The target is a protein-tyrosine-phosphatase from Azospirillaceae. The binding site is a largely hydrophobic surface formed by helices near its C-terminus and an adjacent strand. All structures and binding effects described here, however plausible, are computed predictions rather than measurements.

Target sequence: MMPPDSQTPDMTLPQPPNGTRYGMVNRRLGVLFVGRVNAGRSMMAEALLRHHAGHRFDAHSAGLTPVDRPNPYALARLRAEGVATAGLAPKPLERFMAPDAPPVDIVITVSELAATGMAGAWPGQPVTAHWALPDPDPALYPDADAPEVLVDAIFQDLRRRIDVLSVLPAHCLLALSQWQDEDDDGLRTA

Starting binder sequence: GALQDIREFLDEFAQTPHNHRKVDEFAEHVRRLMRRGVTPEDETEVINNLFDLVDMILPERAQ

Co-folded model of the target and the binder:
Amino acid sequence: MMPPDSQTPDMTLPQPPNGTRYGMVNRRLGVLFVGRVNAGRSMMAEALLRHHAGHRFDAHSAGLTPVDRPNPYALARLRAEGVATAGLAPKPLERFMAPDAPPVDIVITVSELAATGMAGAWPGQPVTAHWALPDPDPALYPDADAPEVLVDAIFQDLRRRIDVLSVLPAHCLLALSQWQDEDDDGLRTA
Amino acid sequence: GALQDIREFLDEFAQTPHNHRKVDEFAEHVRRLMRRGVTPEDETEVINNLFDLVDMILPERAQ
Repeated sequence: MMPPDSQTPDMTLPQPPNGTRYGMVNRRLGVLFVGRVNAGRSMMAEALLRHHAGHRFDAHSAGLTPVDRPNPYALARLRAEGVATAGLAPKPLERFMAPDAPPVDIVITVSELAATGMAGAWPGQPVTAHWALPDPDPALYPDADAPEVLVDAIFQDLRRRIDVLSVLPAHCLLALSQWQDEDDDGLRTA
Repeated sequence: GALQDIREFLDEFAQTPHNHRKVDEFAEHVRRLMRRGVTPEDETEVINNLFDLVDMILPERAQ
């Protein structure tokens, strides 16, 4: 079991970076959202991507140090939007490094700790991105009288980012090594 | 290839000369990186920039 405070990849996933010569894939793309505790930001991102683009993406989420249960304000915000919340639970990042883990093509970190922890090589070499979002954990804001306001702002930001993700063609979401420009043969001598 | 396909997709999204120039600048930046060899940090930067670019032009598509 991988230590929760480390994102060192120590497993190799079987991995097809692409299904075709120009980076098109014949299956849904795996997207893994990684946060600190997987109870707010990453969980909402998973739910939103599944809700709006589940025909194109297999959405997942994980945390570096997962907690026992989701942020109740995040669950309430998803439910208010009509987004399914069944099966959402905080889970450890190492679940996605196991030999039987679902394929991950894209990793999106939603916390600064997750971004730092993902600095090493990831098995299968997924595309990585970072969405800087504030941590909605109510424990970080003991003087706040409306914790749902920050959760709503994060939800709206995530919805906009999910809209962007949902319109990108699959080959835009693959590793740059697969973005070969077939018309520019002067740059490739191998 | 994929860069040209991405460029054409973005150009269909962009509806102003300003946004077309931003797409051209993005594509040229990526091409330069591919010529030099792409690091993992370059890849993350490019993907984040792609998200930002699409976000900038997305309201034009929604109309």

The binder is a three-helix miniprotein of 63 residues. On its helix 1, Ile6 and Phe9 cover target residues between Leu168 and Trp179. On helix 3, Phe51 sits among the target's Trp131, Val164, Leu165 and Leu168, while Thr44 and Asn48 hydrogen-bond to the strand. Each candidate is compared with the template, meaning the best design so far, which is initially the starting binder. Mutations always refer to binder residues.

The first candidate is Ala2Gln/Ile47Asn. In the template, Ala2 on helix 1 touches target Trp179, and Ile47 on helix 3 touches target Val127. Predicted binding is much weaker, and the binder cannot be placed reliably. Making both nonpolar contacts polar may be responsible, but the two effects cannot be separated.

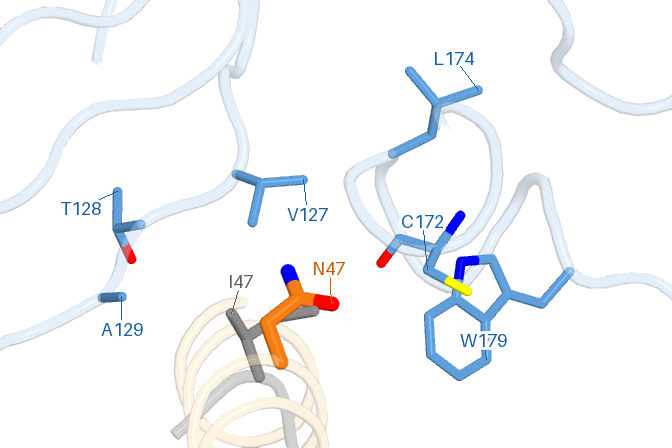
Ile47Asn, overlaid on the template's pose near target Val127, Thr128 and Ala129, with the old side chain in gray, the new one in orange and target residues in blue. Here and below, any dashes link polar atoms that lie close in one sampled model; the text follows the consensus of the predictions, so the two can differ.

Gly1Lys alters the N-terminal residue, which only grazes target Glu182. The predicted effect is negative. Despite its complementary charge, the lysine finds no lasting partner. The binder shifts and trades contacts around target Ala175 and Leu176, with no obvious single cause for the decline.

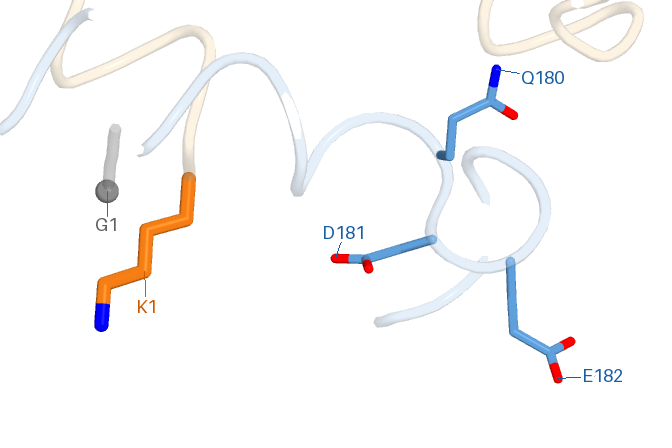
Gly1Lys near target Gln180, Asp181 and Glu182.

Phe51Tyr adds a hydroxyl to the helix 3 ring that lies against target Trp131, Val164, Leu165 and Leu168. Predicted affinity falls sharply, and no dependable binding mode emerges. This hydrophobic pocket probably offers the hydroxyl too little room, or no hydrogen bond to repay its removal from water.

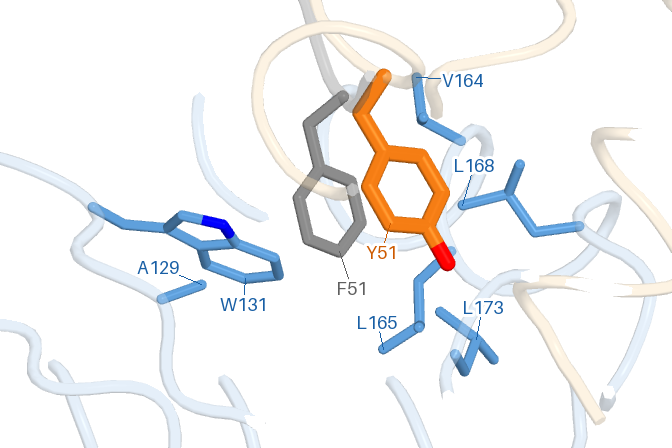
Phe51Tyr, overlaid on the template's pose among target Trp131, Val164, Leu165 and Leu168.

Pro59Gln replaces a residue late in helix 3 that has no persistent contact with the target. This candidate is expected to be a much stronger binder and becomes the template. Gln59 merely brushes target Arg160, but the binder repositions, and the backbone of its Ala2 gains a hydrogen bond to target Glu182. Because proline lacks the amide hydrogen used in helical hydrogen bonding, a more regular helix is a likelier explanation than the glutamine's own contact.

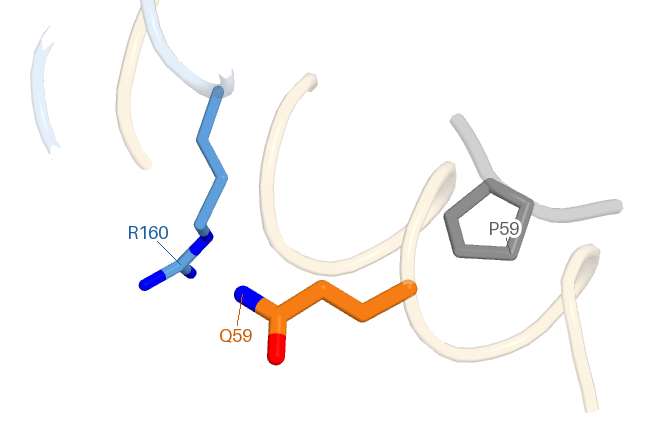
Pro59Gln near target Arg160, with the previous binder overlaid on the new pose.

Met34Leu/Asp55Leu changes two helices. Met34 on helix 2 contacts target Trp179 and the acidic run from Glu182 to Asp184, while Asp55 on helix 3 forms a salt bridge with target Arg160 and touches Val164. The pair is predicted to improve binding and is carried forward. In a shifted pose, Leu34 retains the contact with Trp179, and Leu55 rests on Arg160 and Val164. Nonpolar packing may outweigh the lost salt bridge, although neither mutation is tested alone.

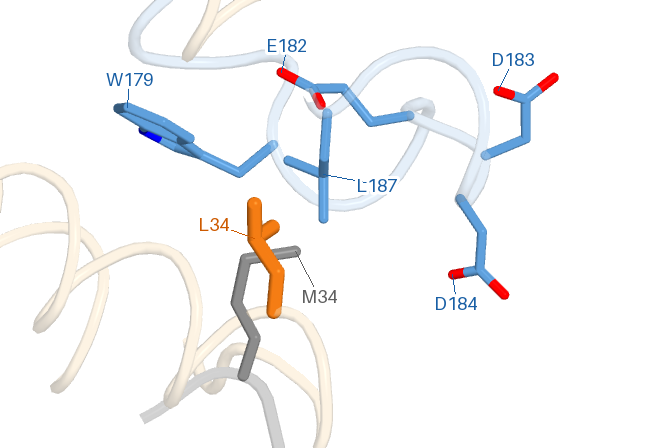
Met34Leu with target Trp179, Glu182, Asp183 and Asp184.

In Phe9Tyr/Glu43Lys, the original helix 1 phenylalanine touches target Val167, Leu168 and Pro169, and the helix 3 glutamate lies against target Trp179. Predicted binding is weaker. Tyr9 hydrogen-bonds to the backbone of Val167 and Lys43 still meets Trp179, but the binder moves and its Ile6 loses that tryptophan. The cost could come from either burying the hydroxyl or reversing the charge.

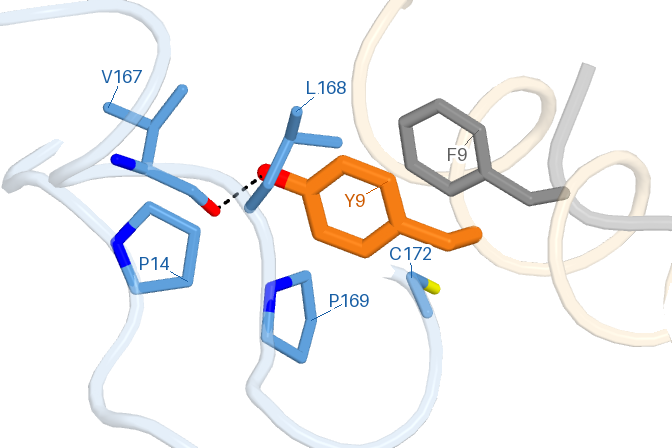
Phe9Tyr with target Val167, Leu168, Pro169 and Cys172.

Leu50Val shortens a helix 3 side chain that rests on target Leu176. Predicted affinity is essentially unchanged, and the template is retained. Valine reaches the same leucine, suggesting that a smaller aliphatic group is sufficient here.

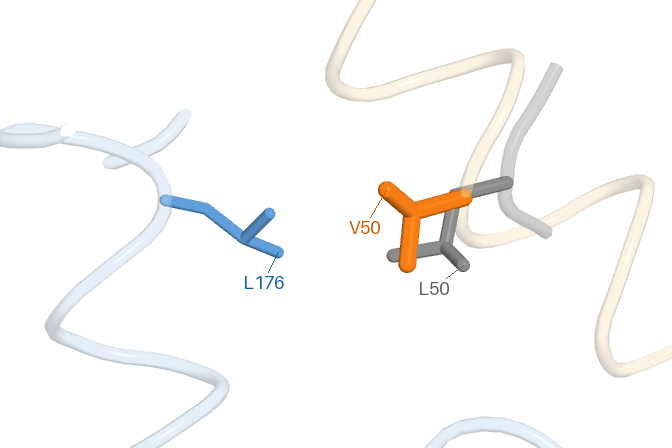
Leu50Val beside target Leu176.

Phe9Met/Leu34Trp replaces the ring lying across target Val167 to Pro169, together with the leucine touching target Trp179. The predicted effect is strongly negative. Met9 makes no sustained contact, whereas Trp34 reaches target Trp131, Arg161, Val164 and Leu165 in a shifted pose. Helix 3 normally occupies this region, so the bulky indole may disrupt the wider interface, although removing the Phe9 ring could matter as much.

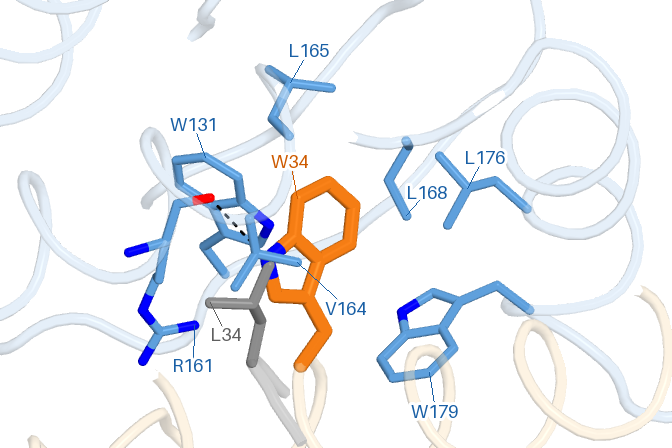
Leu34Trp among target Trp131, Arg161, Val164, Leu165 and Trp179, with the template overlaid on the new pose.

Ile6Val trims one carbon from a helix 1 residue that contacts target Cys172, Leu176 and Trp179. The predicted effect is neutral, so isoleucine stays. As the pose adjusts, Val6 keeps Cys172 and Trp179 and exchanges Leu176 for target His171. Its similar branched, nonpolar shape probably serves the same purpose.

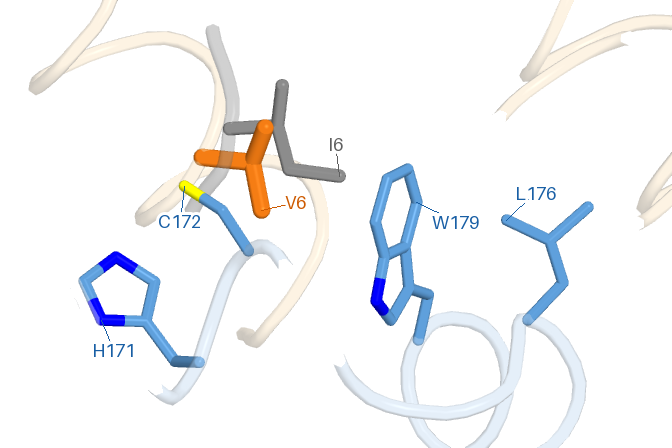
Ile6Val with target His171, Cys172, Leu176 and Trp179.

Leu3Val/Asp5Asn lies early in helix 1, where Leu3 touches target Trp179 and Leu187, and Asp5 touches target His171. The combination is predicted to impair binding. Val3 and Asn5 keep only marginal contact with Trp179 and His171, respectively, and binder Glu43 and Val46 slip off Trp179. Shorter reach at position 3 or lost charge at position 5 may loosen this end of the interface.

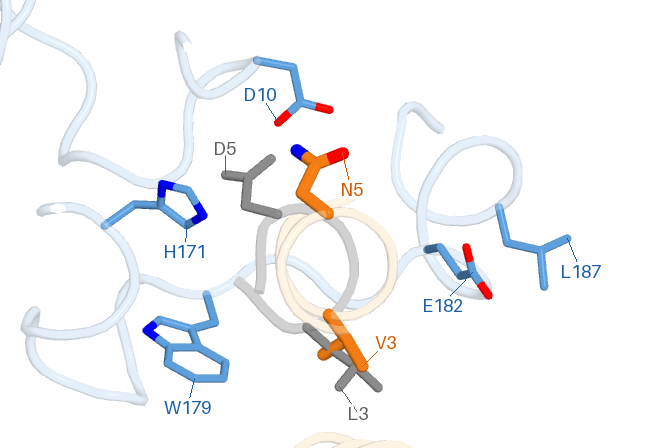
Leu3Val/Asp5Asn near target His171, Trp179 and Leu187.

Asn48Val replaces the helix 3 amide that hydrogen-bonds to the backbone of target His130. Predicted affinity falls steeply. Valine touches target Ala129 in a shifted pose, but its side chain cannot form the hydrogen bond. That bond probably helps align helix 3 with the strand and satisfies a backbone group that would otherwise be left unpaired.

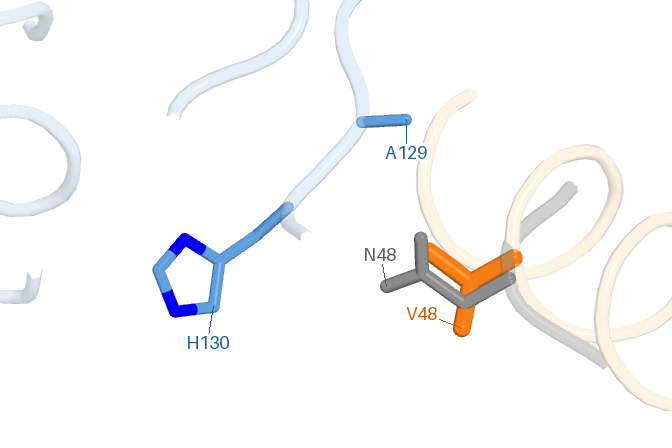
Asn48Val beside target Ala129 and His130.

Phe13Tyr/Val46Ser involves a helix 1 contact with target Val167 and a helix 3 contact with target Trp179. The candidate is expected to be a far weaker binder. Neither new residue engages the target consistently, and binder Glu43 also parts from Trp179. Serine may erode the nonpolar surface around the tryptophan, but a contribution from the tyrosine cannot be excluded.

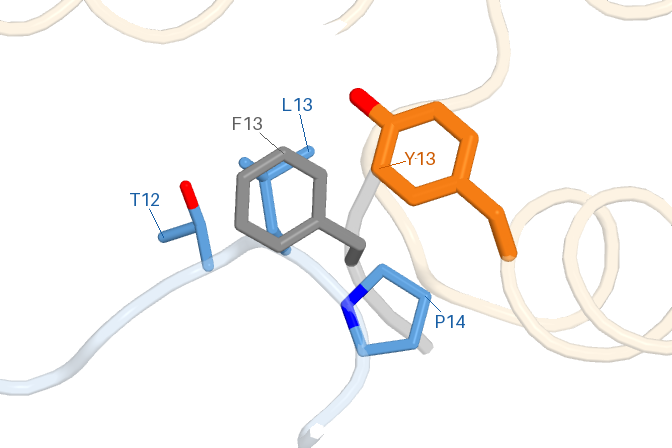
Phe13Tyr near target Thr12, Leu13 and Pro14, with the template overlaid on the new pose.

Ile47Trp enlarges a side chain that now touches target Val127, Thr128 and Leu176. Predicted affinity falls. The indole reaches target Ile106, Val127, Ala129, Leu165 and Leu173 and hydrogen-bonds to the Leu173 backbone. However, the binder shifts and its Phe51 loses Ala129 and Leu173, which suggests that the two rings compete for space.

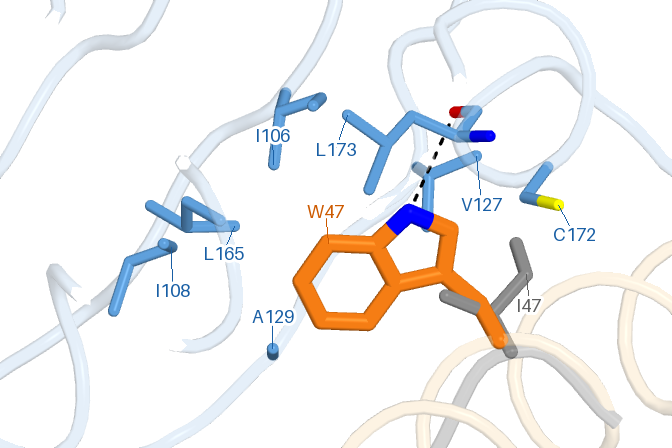
Ile47Trp among target Ile106, Val127, Ala129, Leu165 and Leu173.

Ile47Ala reduces the same side chain, set against target Val127, Thr128 and Leu176, to a methyl group. Predicted binding is stronger, and this candidate becomes the template. Ala47 touches only Leu176, but binder Thr44, Asn48 and Leu50 gain packing against target Thr128, Ala129 and Leu168, respectively. A small, nonpolar, helix-favoring residue may let helix 3 seat better, consistent with the poorer results for tryptophan and for the pair containing asparagine.

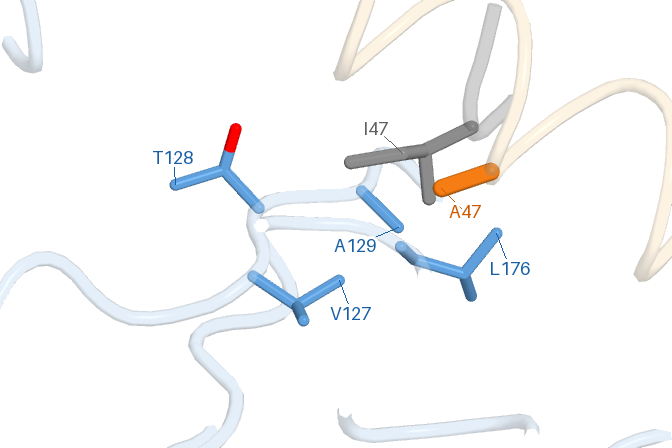
Ile47Ala with target Val127, Thr128, Ala129 and Leu176.

Ile6Lys introduces a charge where isoleucine meets target Cys172, Leu176 and Trp179. The mutation is predicted to impair binding severely. The binder adopts a different pose, in which Lys6 has no stable target contact. Since valine is tolerated, the likely cause is the cost of burying a long, charged side chain on this hydrophobic patch.

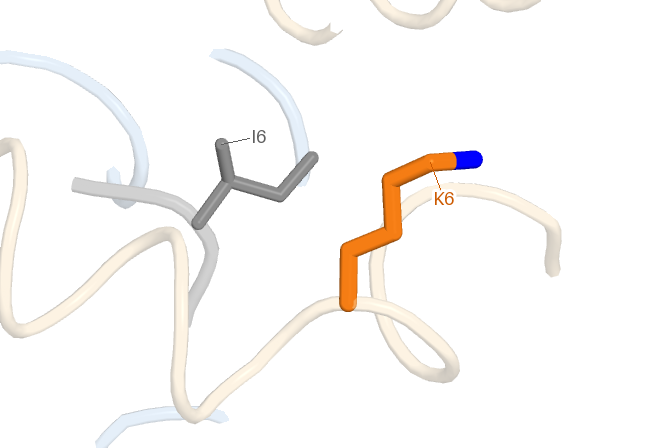
Ile6Lys, with the template overlaid on the new pose and no target residue near enough to be drawn.

Phe13Glu exchanges the ring touching target Val167 for a carboxylate. Predicted binding is about the same, and the template stands. Glu13 does not maintain the contact, so the ring appears dispensable. This points toward Val46Ser as the main liability in Phe13Tyr/Val46Ser, though the substitution and template differ.

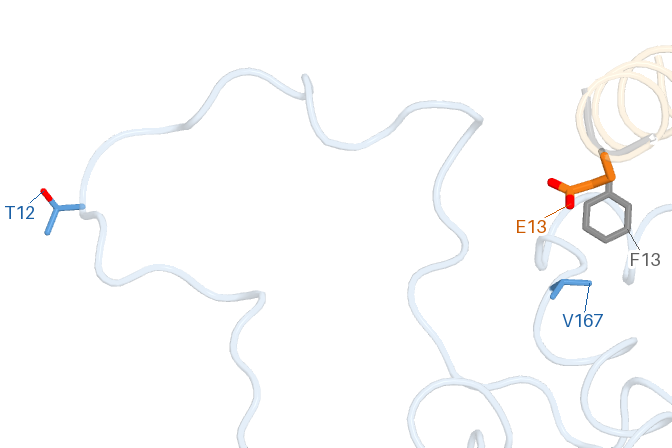
Phe13Glu near target Thr12 and Val167.

Val38Met lengthens a residue in the loop between helices 2 and 3 that leans on target Trp179. Predicted affinity holds level, and the mutation is not adopted. Methionine preserves that contact, and its extra length seems to add nothing useful.

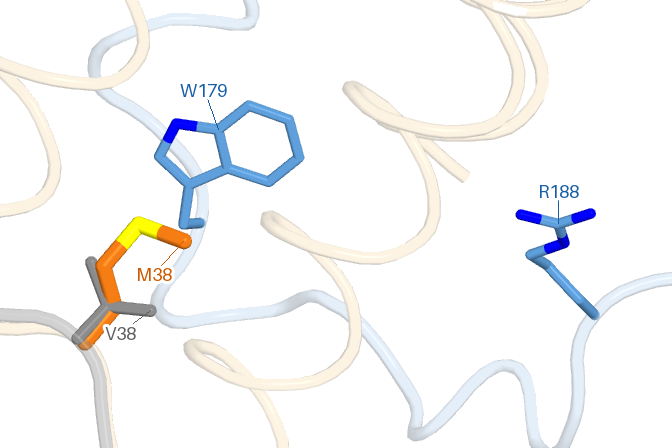
Val38Met near target Trp179 and Arg188.

The best design overall is the Ile47Ala candidate, which carries Met34Leu/Ile47Ala/Asp55Leu/Pro59Gln relative to the start. Its predicted binding is much stronger than that of the starting binder, and its interface is modelled with confidence.

Final binder sequence: GALQDIREFLDEFAQTPHNHRKVDEFAEHVRRLLRRGVTPEDETEVANNLFDLVLMILQERAQ

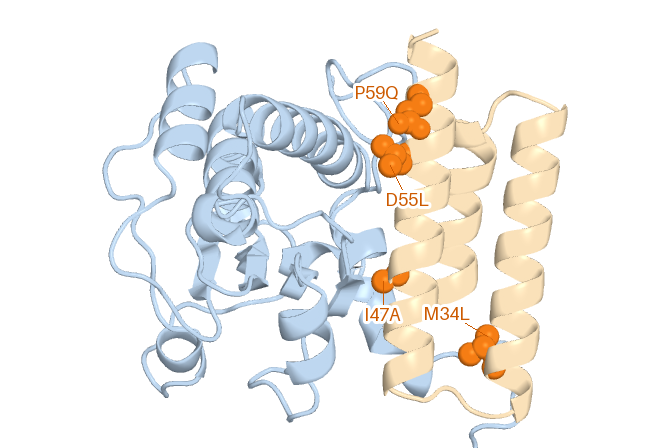
The final complex, with the target in pale blue, the binder in pale orange and the side chains that differ from the start shown as orange spheres.

For this target, the predictions favor a broad nonpolar face with a polar attachment to the strand. On binder helix 3, Phe51 fills the pocket around target Val164, Leu165, Leu168 and Leu173, supported by aliphatic residues at positions 50 and 54. Binder Asn48 supplies the hydrogen bond to the target's His130 backbone, and Thr44 bonds to target Thr128. Between them, alanine is the preferred residue of those tried at position 47. Glutamine is strongly favored over proline at position 59, and leucines at 34 and 55 are favored as a pair.

On binder helix 1, position 6 calls for a branched hydrophobic residue, either isoleucine or valine. Ala2, Leu3, Asp5 and Phe9, like Val46 on helix 3, are reasonable to retain, although the evidence comes only from paired mutations. Positions 13, 38 and 50 each tolerate a substitution without predicted gain. The predictions disfavor lysine at 1 or 6, a ring hydroxyl at 51, loss of the hydrogen-bonding side chain at 48, and a bulky aromatic at 47, whose added contacts appear to come at a neighbor's expense.